# Tuning a nanobody against a DUF1905 protein

The target is a DUF1905 domain-containing protein from Actinomycetes.

Target sequence: MPWSFVTELIEWRGPAPFVFAPMPEEMSAELKEAARGLMYWGQVPVTAIIGATEFDTAVWPRDGRFLVPIKAVVQRAERVDVGDAVSVRLDVREDQLRD

Starting nanobody, numbered sequentially rather than by antibody convention: EVQLVESGGGVVQPGGSLRLSCAASGFSLRYLLLSWVRQAPGKGPEWVSYIDDDGDDKRYADSVKGRFTISRDNSKNTLYLQMNSLRPEDTALYYCAKPFGVDIEGGFDLSSQGTLVTVSS

Co-folded model of the target and the binder:
Amino acid sequence: MPWSFVTELIEWRGPAPFVFAPMPEEMSAELKEAARGLMYWGQVPVTAIIGATEFDTAVWPRDGRFLVPIKAVVQRAERVDVGDAVSVRLDVREDQLRD
Amino acid sequence: EVQLVESGGGVVQPGGSLRLSCAASGFSLRYLLLSWVRQAPGKGPEWVSYIDDDGDDKRYADSVKGRFTISRDNSKNTLYLQMNSLRPEDTALYYCAKPFGVDIEGGFDLSSQGTLVTVSS
């Protein structure tokens, strides 16, 4: 179930500084409903595409939105930083939950 | 039965090293983002380190950078924390957890006991 959106990268300084792409609130509600029974430890495993770079990760709910953690290697490959707008595509990795 | 078992803790002198393990059975760690969290006596939980599902993104709290190394072996369904140059302030109960601490709805829903690390002279 693919989602596509544009969002601004944020730095979240919870336990450590992380860069996230916040999923819009309405799409996050859709993902939460679609992923009922697929969440594991509150995580939904996804494949994400930013620019030309595809990577696996898990999205995670906070304050009504899912956050996409952006790996350092992706930031370097796409030359993006906190504050940049990025186009994100997400697909749920349903086959990864069987194990 | 679904289980998480931490091991490798103990009593060490300052400057010493320990290697912690978190082994899962009954489910796979392969697809999960994982972290180490510690809780010192009388304090709240403190995030220590993070690793993504394939091990190519690793993060550390400033207090442990350069001393601790997180790793995983998905074929053994196990998460590791190598702790070097240990200090008295590293004394805590260490456990594996969801990333980003305890701020997720539902919290940590797997039973685990953690492994105690005591650094004292």

All structures and binding effects here are computed, and experiments might show something different.

## Leu33 to Gly, Glu105 to Ala

The starting nanobody is the first template, the best design so far. Its Leu33 touches target Pro69 and makes a backbone hydrogen bond to target Gln43, while its Glu105 grazes target Lys32. What happens when both shrink?

Predicted affinity is lower. No reliable pose emerges, so contacts cannot explain why.

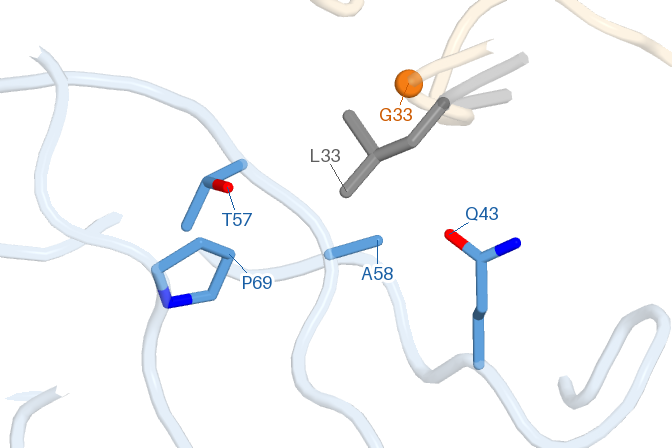
Leu33 to Gly near target Gln43 and Pro69, with the old side chain gray, the new orange and target residues blue. Each close-up shows one of several predicted models, with close polar atoms joined by dashes; a bond that most other predictions lack is treated as absent in the text.

## Gly101 to Asn, Leu110 to Val

Binder Gly101 and Leu110 have no lasting target contacts. Do asparagine and valine make a difference?

Predicted affinity hardly moves, and the template stays. Asn101 meets target Trp12 and Val110 meets target Trp41, but added contacts need not bring a net gain.

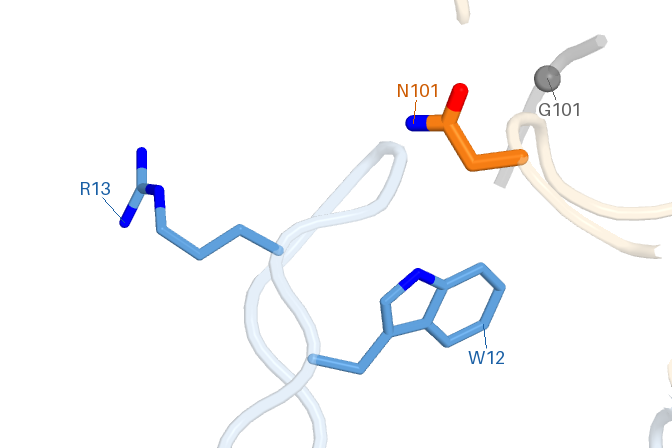
Gly101 to Asn near target Trp12 and Arg13, with the old binder overlaid on the new pose.

## Asp52 to Tyr, Asp109 to His

Binder Asp52 forms a salt bridge with target Lys71, and binder Asp109 brushes target Trp41. How do rings fare in place of these acids?

The mutant is disfavored by the calculation. Its pose is uncertain, and neither substitution can be singled out.

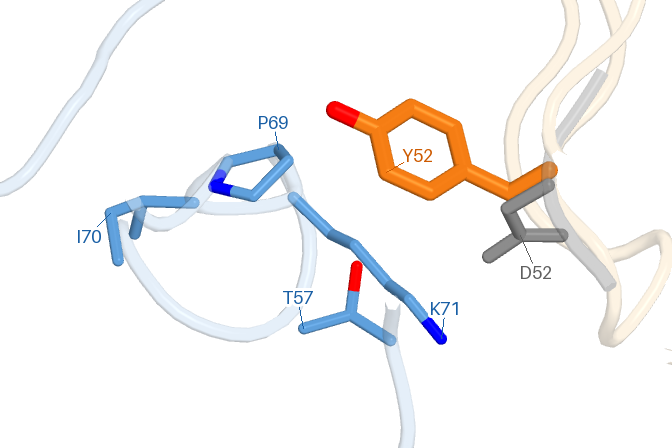
Asp52 to Tyr near target Pro69 and Lys71.

## Tyr31 to Phe, Asp53 to Asn, Lys98 to Ser

Binder Tyr31 hydrogen-bonds to target Gln96, Asp53 pairs with target Arg93, and Lys98 hydrogen-bonds to the backbone of target Trp41. What follows from changing all three?

This mutant is predicted to bind more tightly and becomes the template. In a shifted pose, Phe31 lies against target Pro45 and Gln96, Asn53 hydrogen-bonds to the backbone of target Asp56, and Ser98 touches target Trp41. Burying less charge may help, though the individual contributions are unknown.

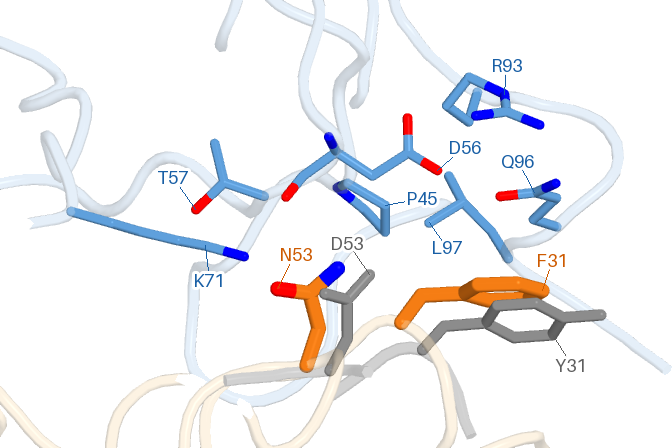
Tyr31 to Phe and Asp53 to Asn near target Pro45, Asp56, Arg93 and Gln96.

## Asp52 to Gln, Phe100 to Ile

Binder Asp52 pairs with target Lys71, while binder Phe100 nestles among target Trp12, Phe18, Phe20 and Trp60. How do glutamine and isoleucine compare?

Predicted affinity is lower. Gln52 trades the salt bridge for contact with target Phe18, and Ile100 keeps only target Trp12 and Trp60. Poorer filling of this aromatic patch may contribute.

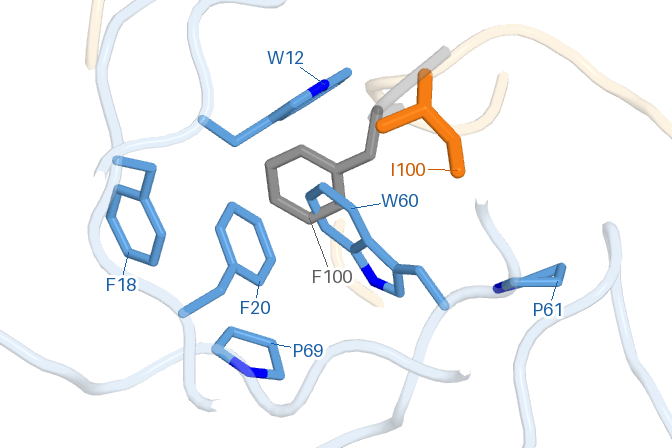
Phe100 to Ile among target Trp12, Phe18, Phe20 and Trp60.

## Leu33 to Gly, Leu34 to Met, Phe108 to Tyr

Binder Leu33 rests on target Gln43 and Ala58. Binder Leu34 touches target Trp41, which Phe108 only skims. What do the replacements do?

The mutant is predicted to bind more weakly. The pose moves, with Met34 and Tyr108 making much the same contacts as before. Gly33 keeps only its backbone hydrogen bond to target Gln43, so lost packing or added flexibility is a plausible cost.

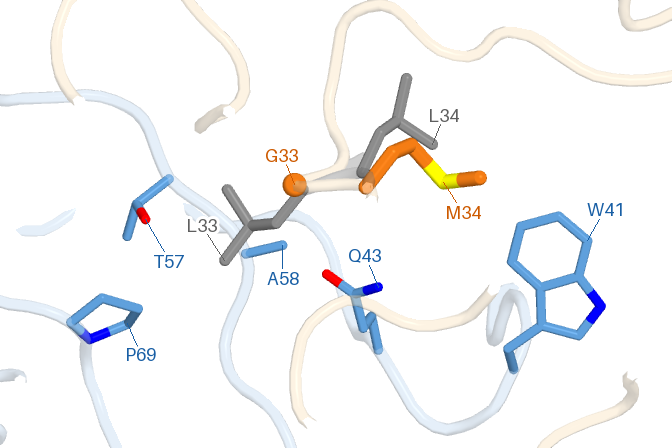
Leu33 to Gly and Leu34 to Met near target Trp41, Gln43 and Ala58.

## Leu32 to Tyr, Lys58 to Ile, Phe100 to Lys

Binder Leu32 touches target Tyr40, Trp41 and Gln43. Binder Lys58 has no steady partner, and Phe100 occupies the target's aromatic patch. How do the substitutions add up?

Predicted affinity is about level, so none is kept. In a shifted pose, Tyr32 adds target Pro45, while Lys100 retains only target Trp60. A gain and a loss may be cancelling.

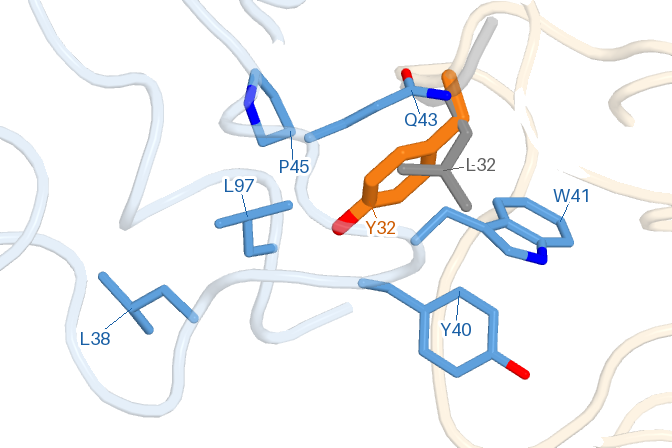
Leu32 to Tyr near target Tyr40, Trp41, Gln43 and Pro45.

## Phe27 to Trp, Asp109 to Ser

Binder Phe27 leans on target Tyr40, and binder Asp109 on target Trp41. What if the first grows and the second shrinks?

The calculation shows no clear preference, and the template stands. The pose shifts, Trp27 still meets target Tyr40, and Ser109 loses contact, suggesting some tolerance at both positions.

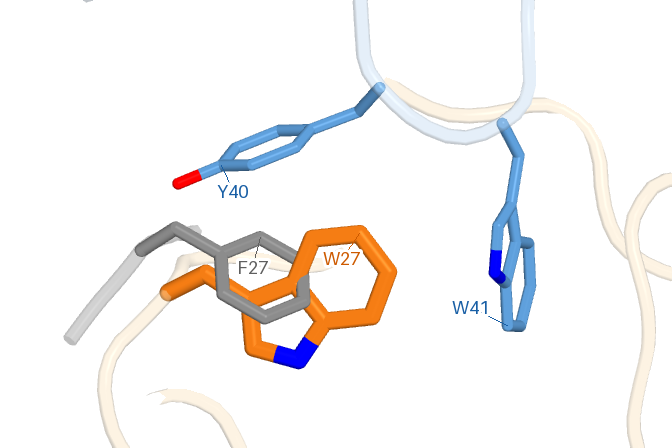
Phe27 to Trp beside target Tyr40 and Trp41.

## Leu33 to Thr, Tyr50 to Trp

Binder Leu33 contacts target Gln43 and Ala58, and binder Tyr50 contacts target Phe18. Do threonine and tryptophan suit these sites?

The pair is disfavored by the calculation. Thr33 keeps its backbone hydrogen bond but loses its packing. Trp50 holds target Phe18 while binder Arg59 and Phe100 lose it, perhaps crowded out by the larger ring.

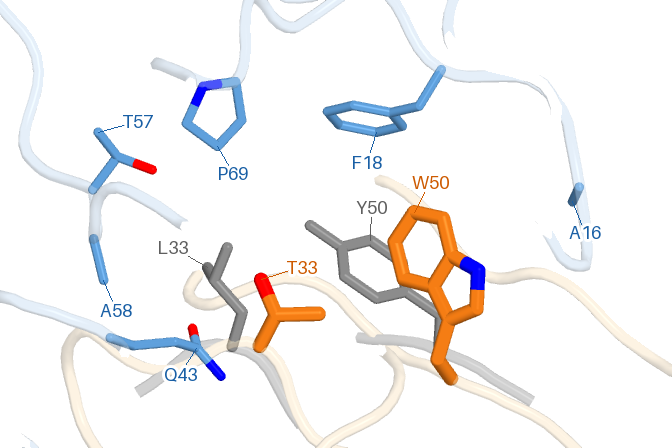
Leu33 to Thr and Tyr50 to Trp near target Phe18, Gln43 and Ala58.

## Tyr50 to Asp, Asp52 to Glu

Binder Tyr50 sits against target Phe18, and binder Asp52 pairs with target Lys71. What comes of adding one acid and lengthening another?

Predicted affinity is much lower. Both partners stay in reach, but the pose shifts, the salt bridge breaks, and binder Leu32 leaves target Tyr40 and Trp41. Pressing a carboxylate against a nonpolar ring is probably costly.

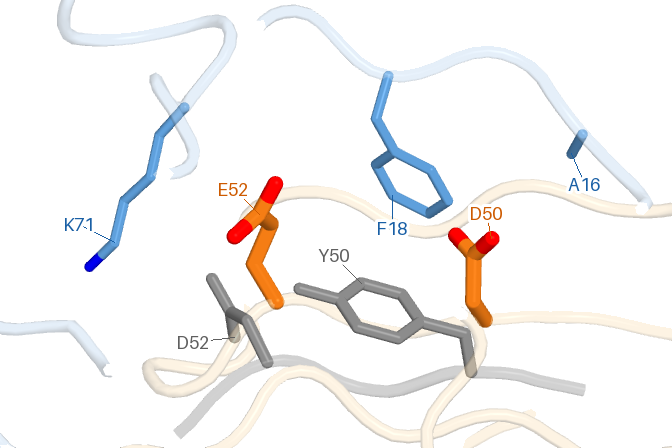
Tyr50 to Asp and Asp52 to Glu near target Phe18 and Lys71.

## Asp52 to Lys, Asn53 to Leu, Ser98 to Trp

These binder residues respectively engage target Lys71, Asp56 and Trp41. How does the interface respond to larger side chains at all three?

The mutant is predicted to bind far more weakly. Without a dependable pose, repulsion from target Lys71 and crowding around binder Trp98 remain conjectures.

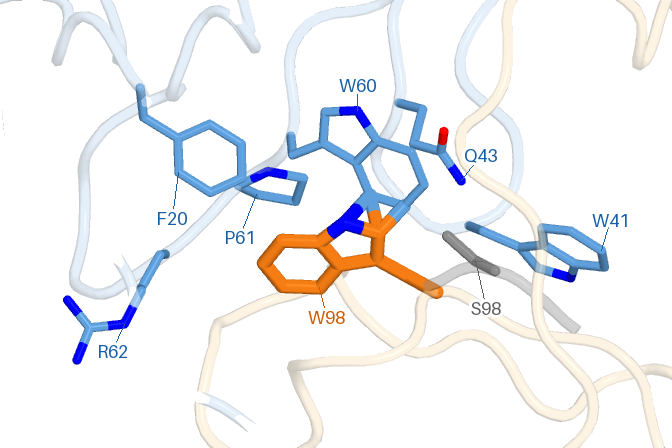
Ser98 to Trp near target Trp41, Gln43 and Trp60.

## Asn53 to Phe, Leu110 to Phe

Binder Asn53 hydrogen-bonds to the backbone of target Asp56, and binder Leu110 touches target Tyr40 and Trp41. What do two phenylalanines bring?

They lower predicted affinity. In a shifted pose, Phe53 lies on target Asp56 and Thr57 without the hydrogen bond, and Phe110 has no lasting contact. Either loss could matter.

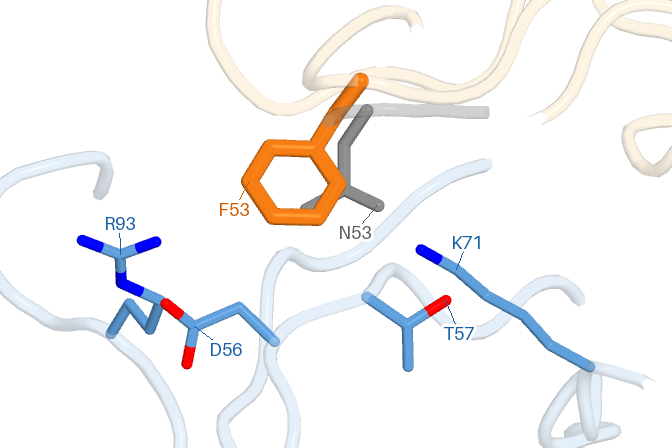
Asn53 to Phe beside target Asp56 and Thr57.

## Gly26 to Leu, Asp52 to Asn

Binder Gly26 grazes target Tyr40 and Arg98, and binder Asp52 bridges to target Lys71. What if the first gains bulk and the second loses its charge?

Predicted affinity is essentially unchanged, leaving the template in place. Leu26 finds no steady partner and Asn52 merely brushes target Lys71, so this salt bridge appears dispensable.

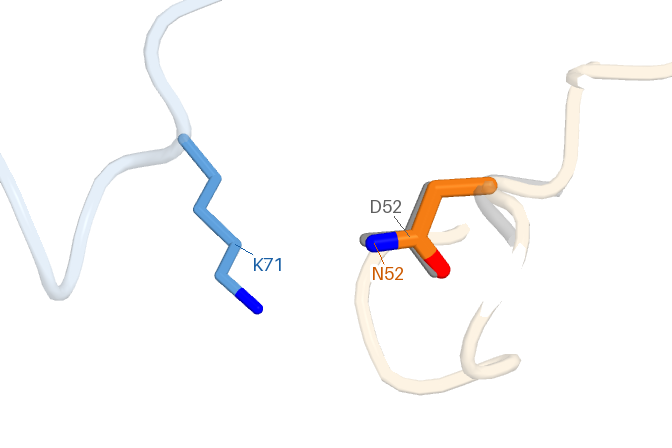
Asp52 to Asn beside target Lys71.

## Phe27 to Leu, Leu110 to Trp

Binder Phe27 and Leu110 share target Tyr40, and Leu110 also reaches target Trp41. Does redistributing their bulk matter?

The calculation rates the mutant about equal, and it is set aside. Both replacements keep those partners, suggesting some latitude in hydrophobic shape.

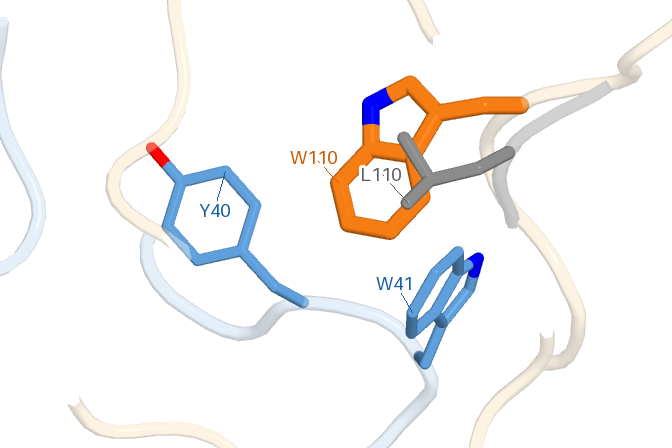
Leu110 to Trp beside target Tyr40 and Trp41.

## Leu32 to Tyr, Asp57 to Glu

Binder Leu32 contacts target Tyr40, Trp41 and Gln43, while binder Asp57 has no regular partner. How does tyrosine fare alongside a longer acid?

Predicted affinity is much higher, making this the template. Tyr32 adds target Ala58, and Glu57 grazes target Ala72. As the pose shifts, binder Val2 and Leu4 reach target Tyr40, while binder Leu33 leaves target Gln43 and Ala58. Tyrosine's broad ring may suit this surface, but its effect is not isolated.

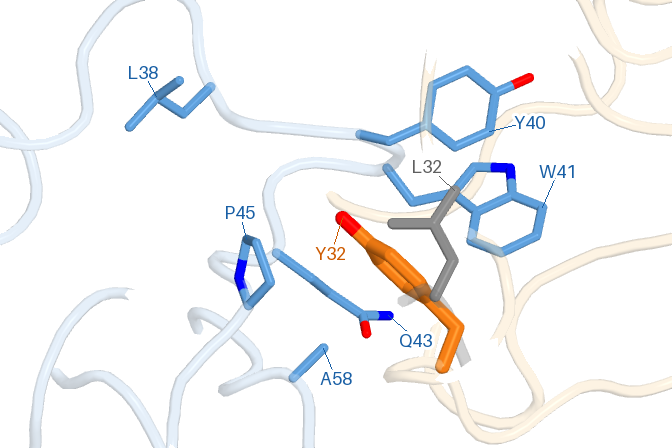
Leu32 to Tyr near target Tyr40, Trp41, Gln43 and Ala58.

## Tyr32 to Phe, Ser98 to Arg

Binder Tyr32 spans target Tyr40, Trp41, Gln43 and Ala58. Binder Ser98 touches target Trp41 and hydrogen-bonds to target Gln43. What happens when both hydroxyl-bearing residues are replaced?

The mutant is strongly disfavored by the calculation. The pose changes, Phe32 loses target Tyr40 and Trp41, and Arg98 only skims target Gln43. Arginine may be too bulky, and the missing tyrosine hydroxyl may also count.

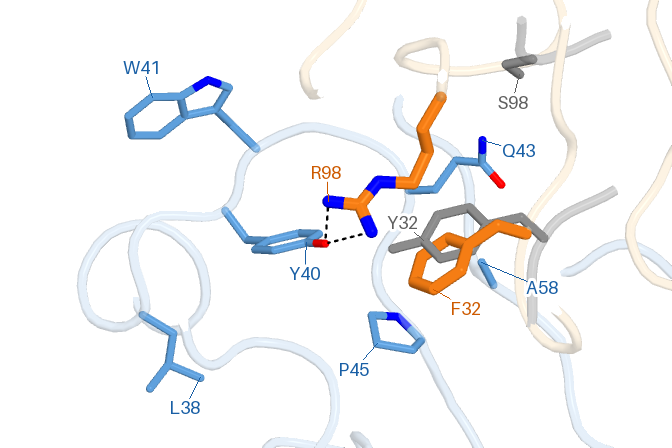
Tyr32 to Phe and Ser98 to Arg near target Tyr40, Trp41 and Gln43.

## Asp52 to Tyr, Val102 to Pro

Binder Asp52 now touches target Lys71 without a salt bridge, and binder Val102 has no steady contact. How do tyrosine and proline fare here?

The mutant is predicted to bind more tightly and becomes the template. In a shifted pose, Tyr52 lies against target Phe18 and Lys71, and binder Phe27 and Leu29 reach target Trp41. Pro102 has no lasting partner but might stiffen its loop. Tyr52 also appears in a disfavored mutant, so its value may depend on the template or the accompanying substitution.

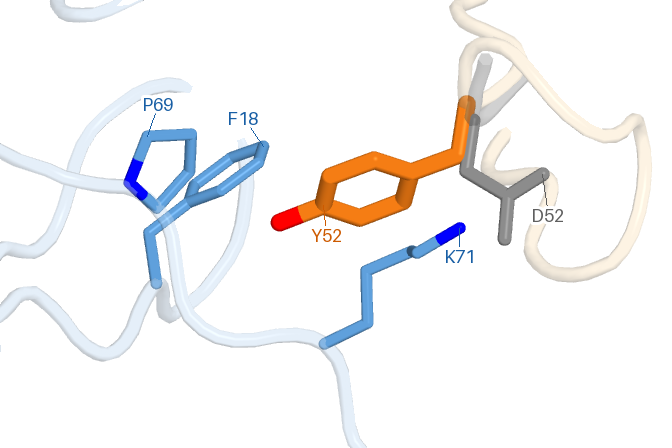
Asp52 to Tyr near target Phe18, Pro69 and Lys71.

## The resulting design

The best design overall carries Tyr31 to Phe, Leu32 to Tyr, Asp52 to Tyr, Asp53 to Asn, Asp57 to Glu, Lys98 to Ser and Val102 to Pro. Its predicted affinity is far higher than the starting nanobody's, and its interface is modelled with confidence.

Final sequence: EVQLVESGGGVVQPGGSLRLSCAASGFSLRFYLLSWVRQAPGKGPEWVSYIYNDGDEKRYADSVKGRFTISRDNSKNTLYLQMNSLRPEDTALYYCASPFGPDIEGGFDLSSQGTLVTVSS

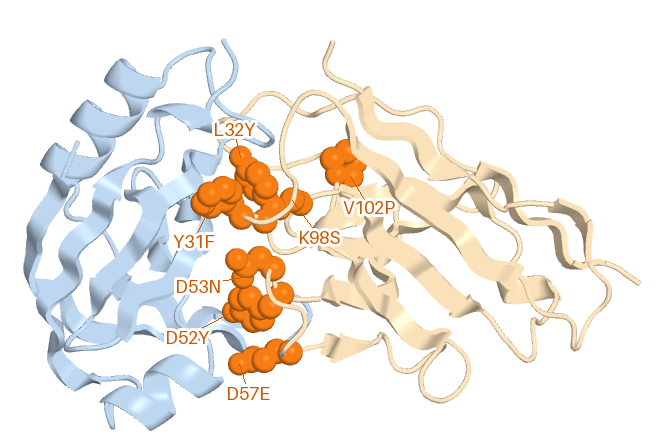
The final complex, with the target pale blue, the binder pale orange and changed side chains as orange spheres.

## What the predictions favor

Because every mutant combines substitutions, these preferences are inferences. The predictions favor aromatic binder residues against the target's rings: Tyr32 on target Trp41, Phe31 on target Pro45, Tyr50 and Tyr52 on target Phe18, and Phe100 among target Trp12, Phe18 and Trp60. Binder Leu33 and hydrophobic residues at binder positions 27 and 110 extend this packing.

They also favor compact polar residues, with binder Ser98 hydrogen-bonding to target Gln43 and binder Asn53 to the target backbone. Binder Asp54 and Asp56 pair with target Lys71, so binder position 52 need not be acidic.

The binder changes to avoid, judging from the disfavored mutants, are shrinking position 33, putting an acid at 50, placing large hydrophobic residues at 53, and putting tryptophan or arginine at 98.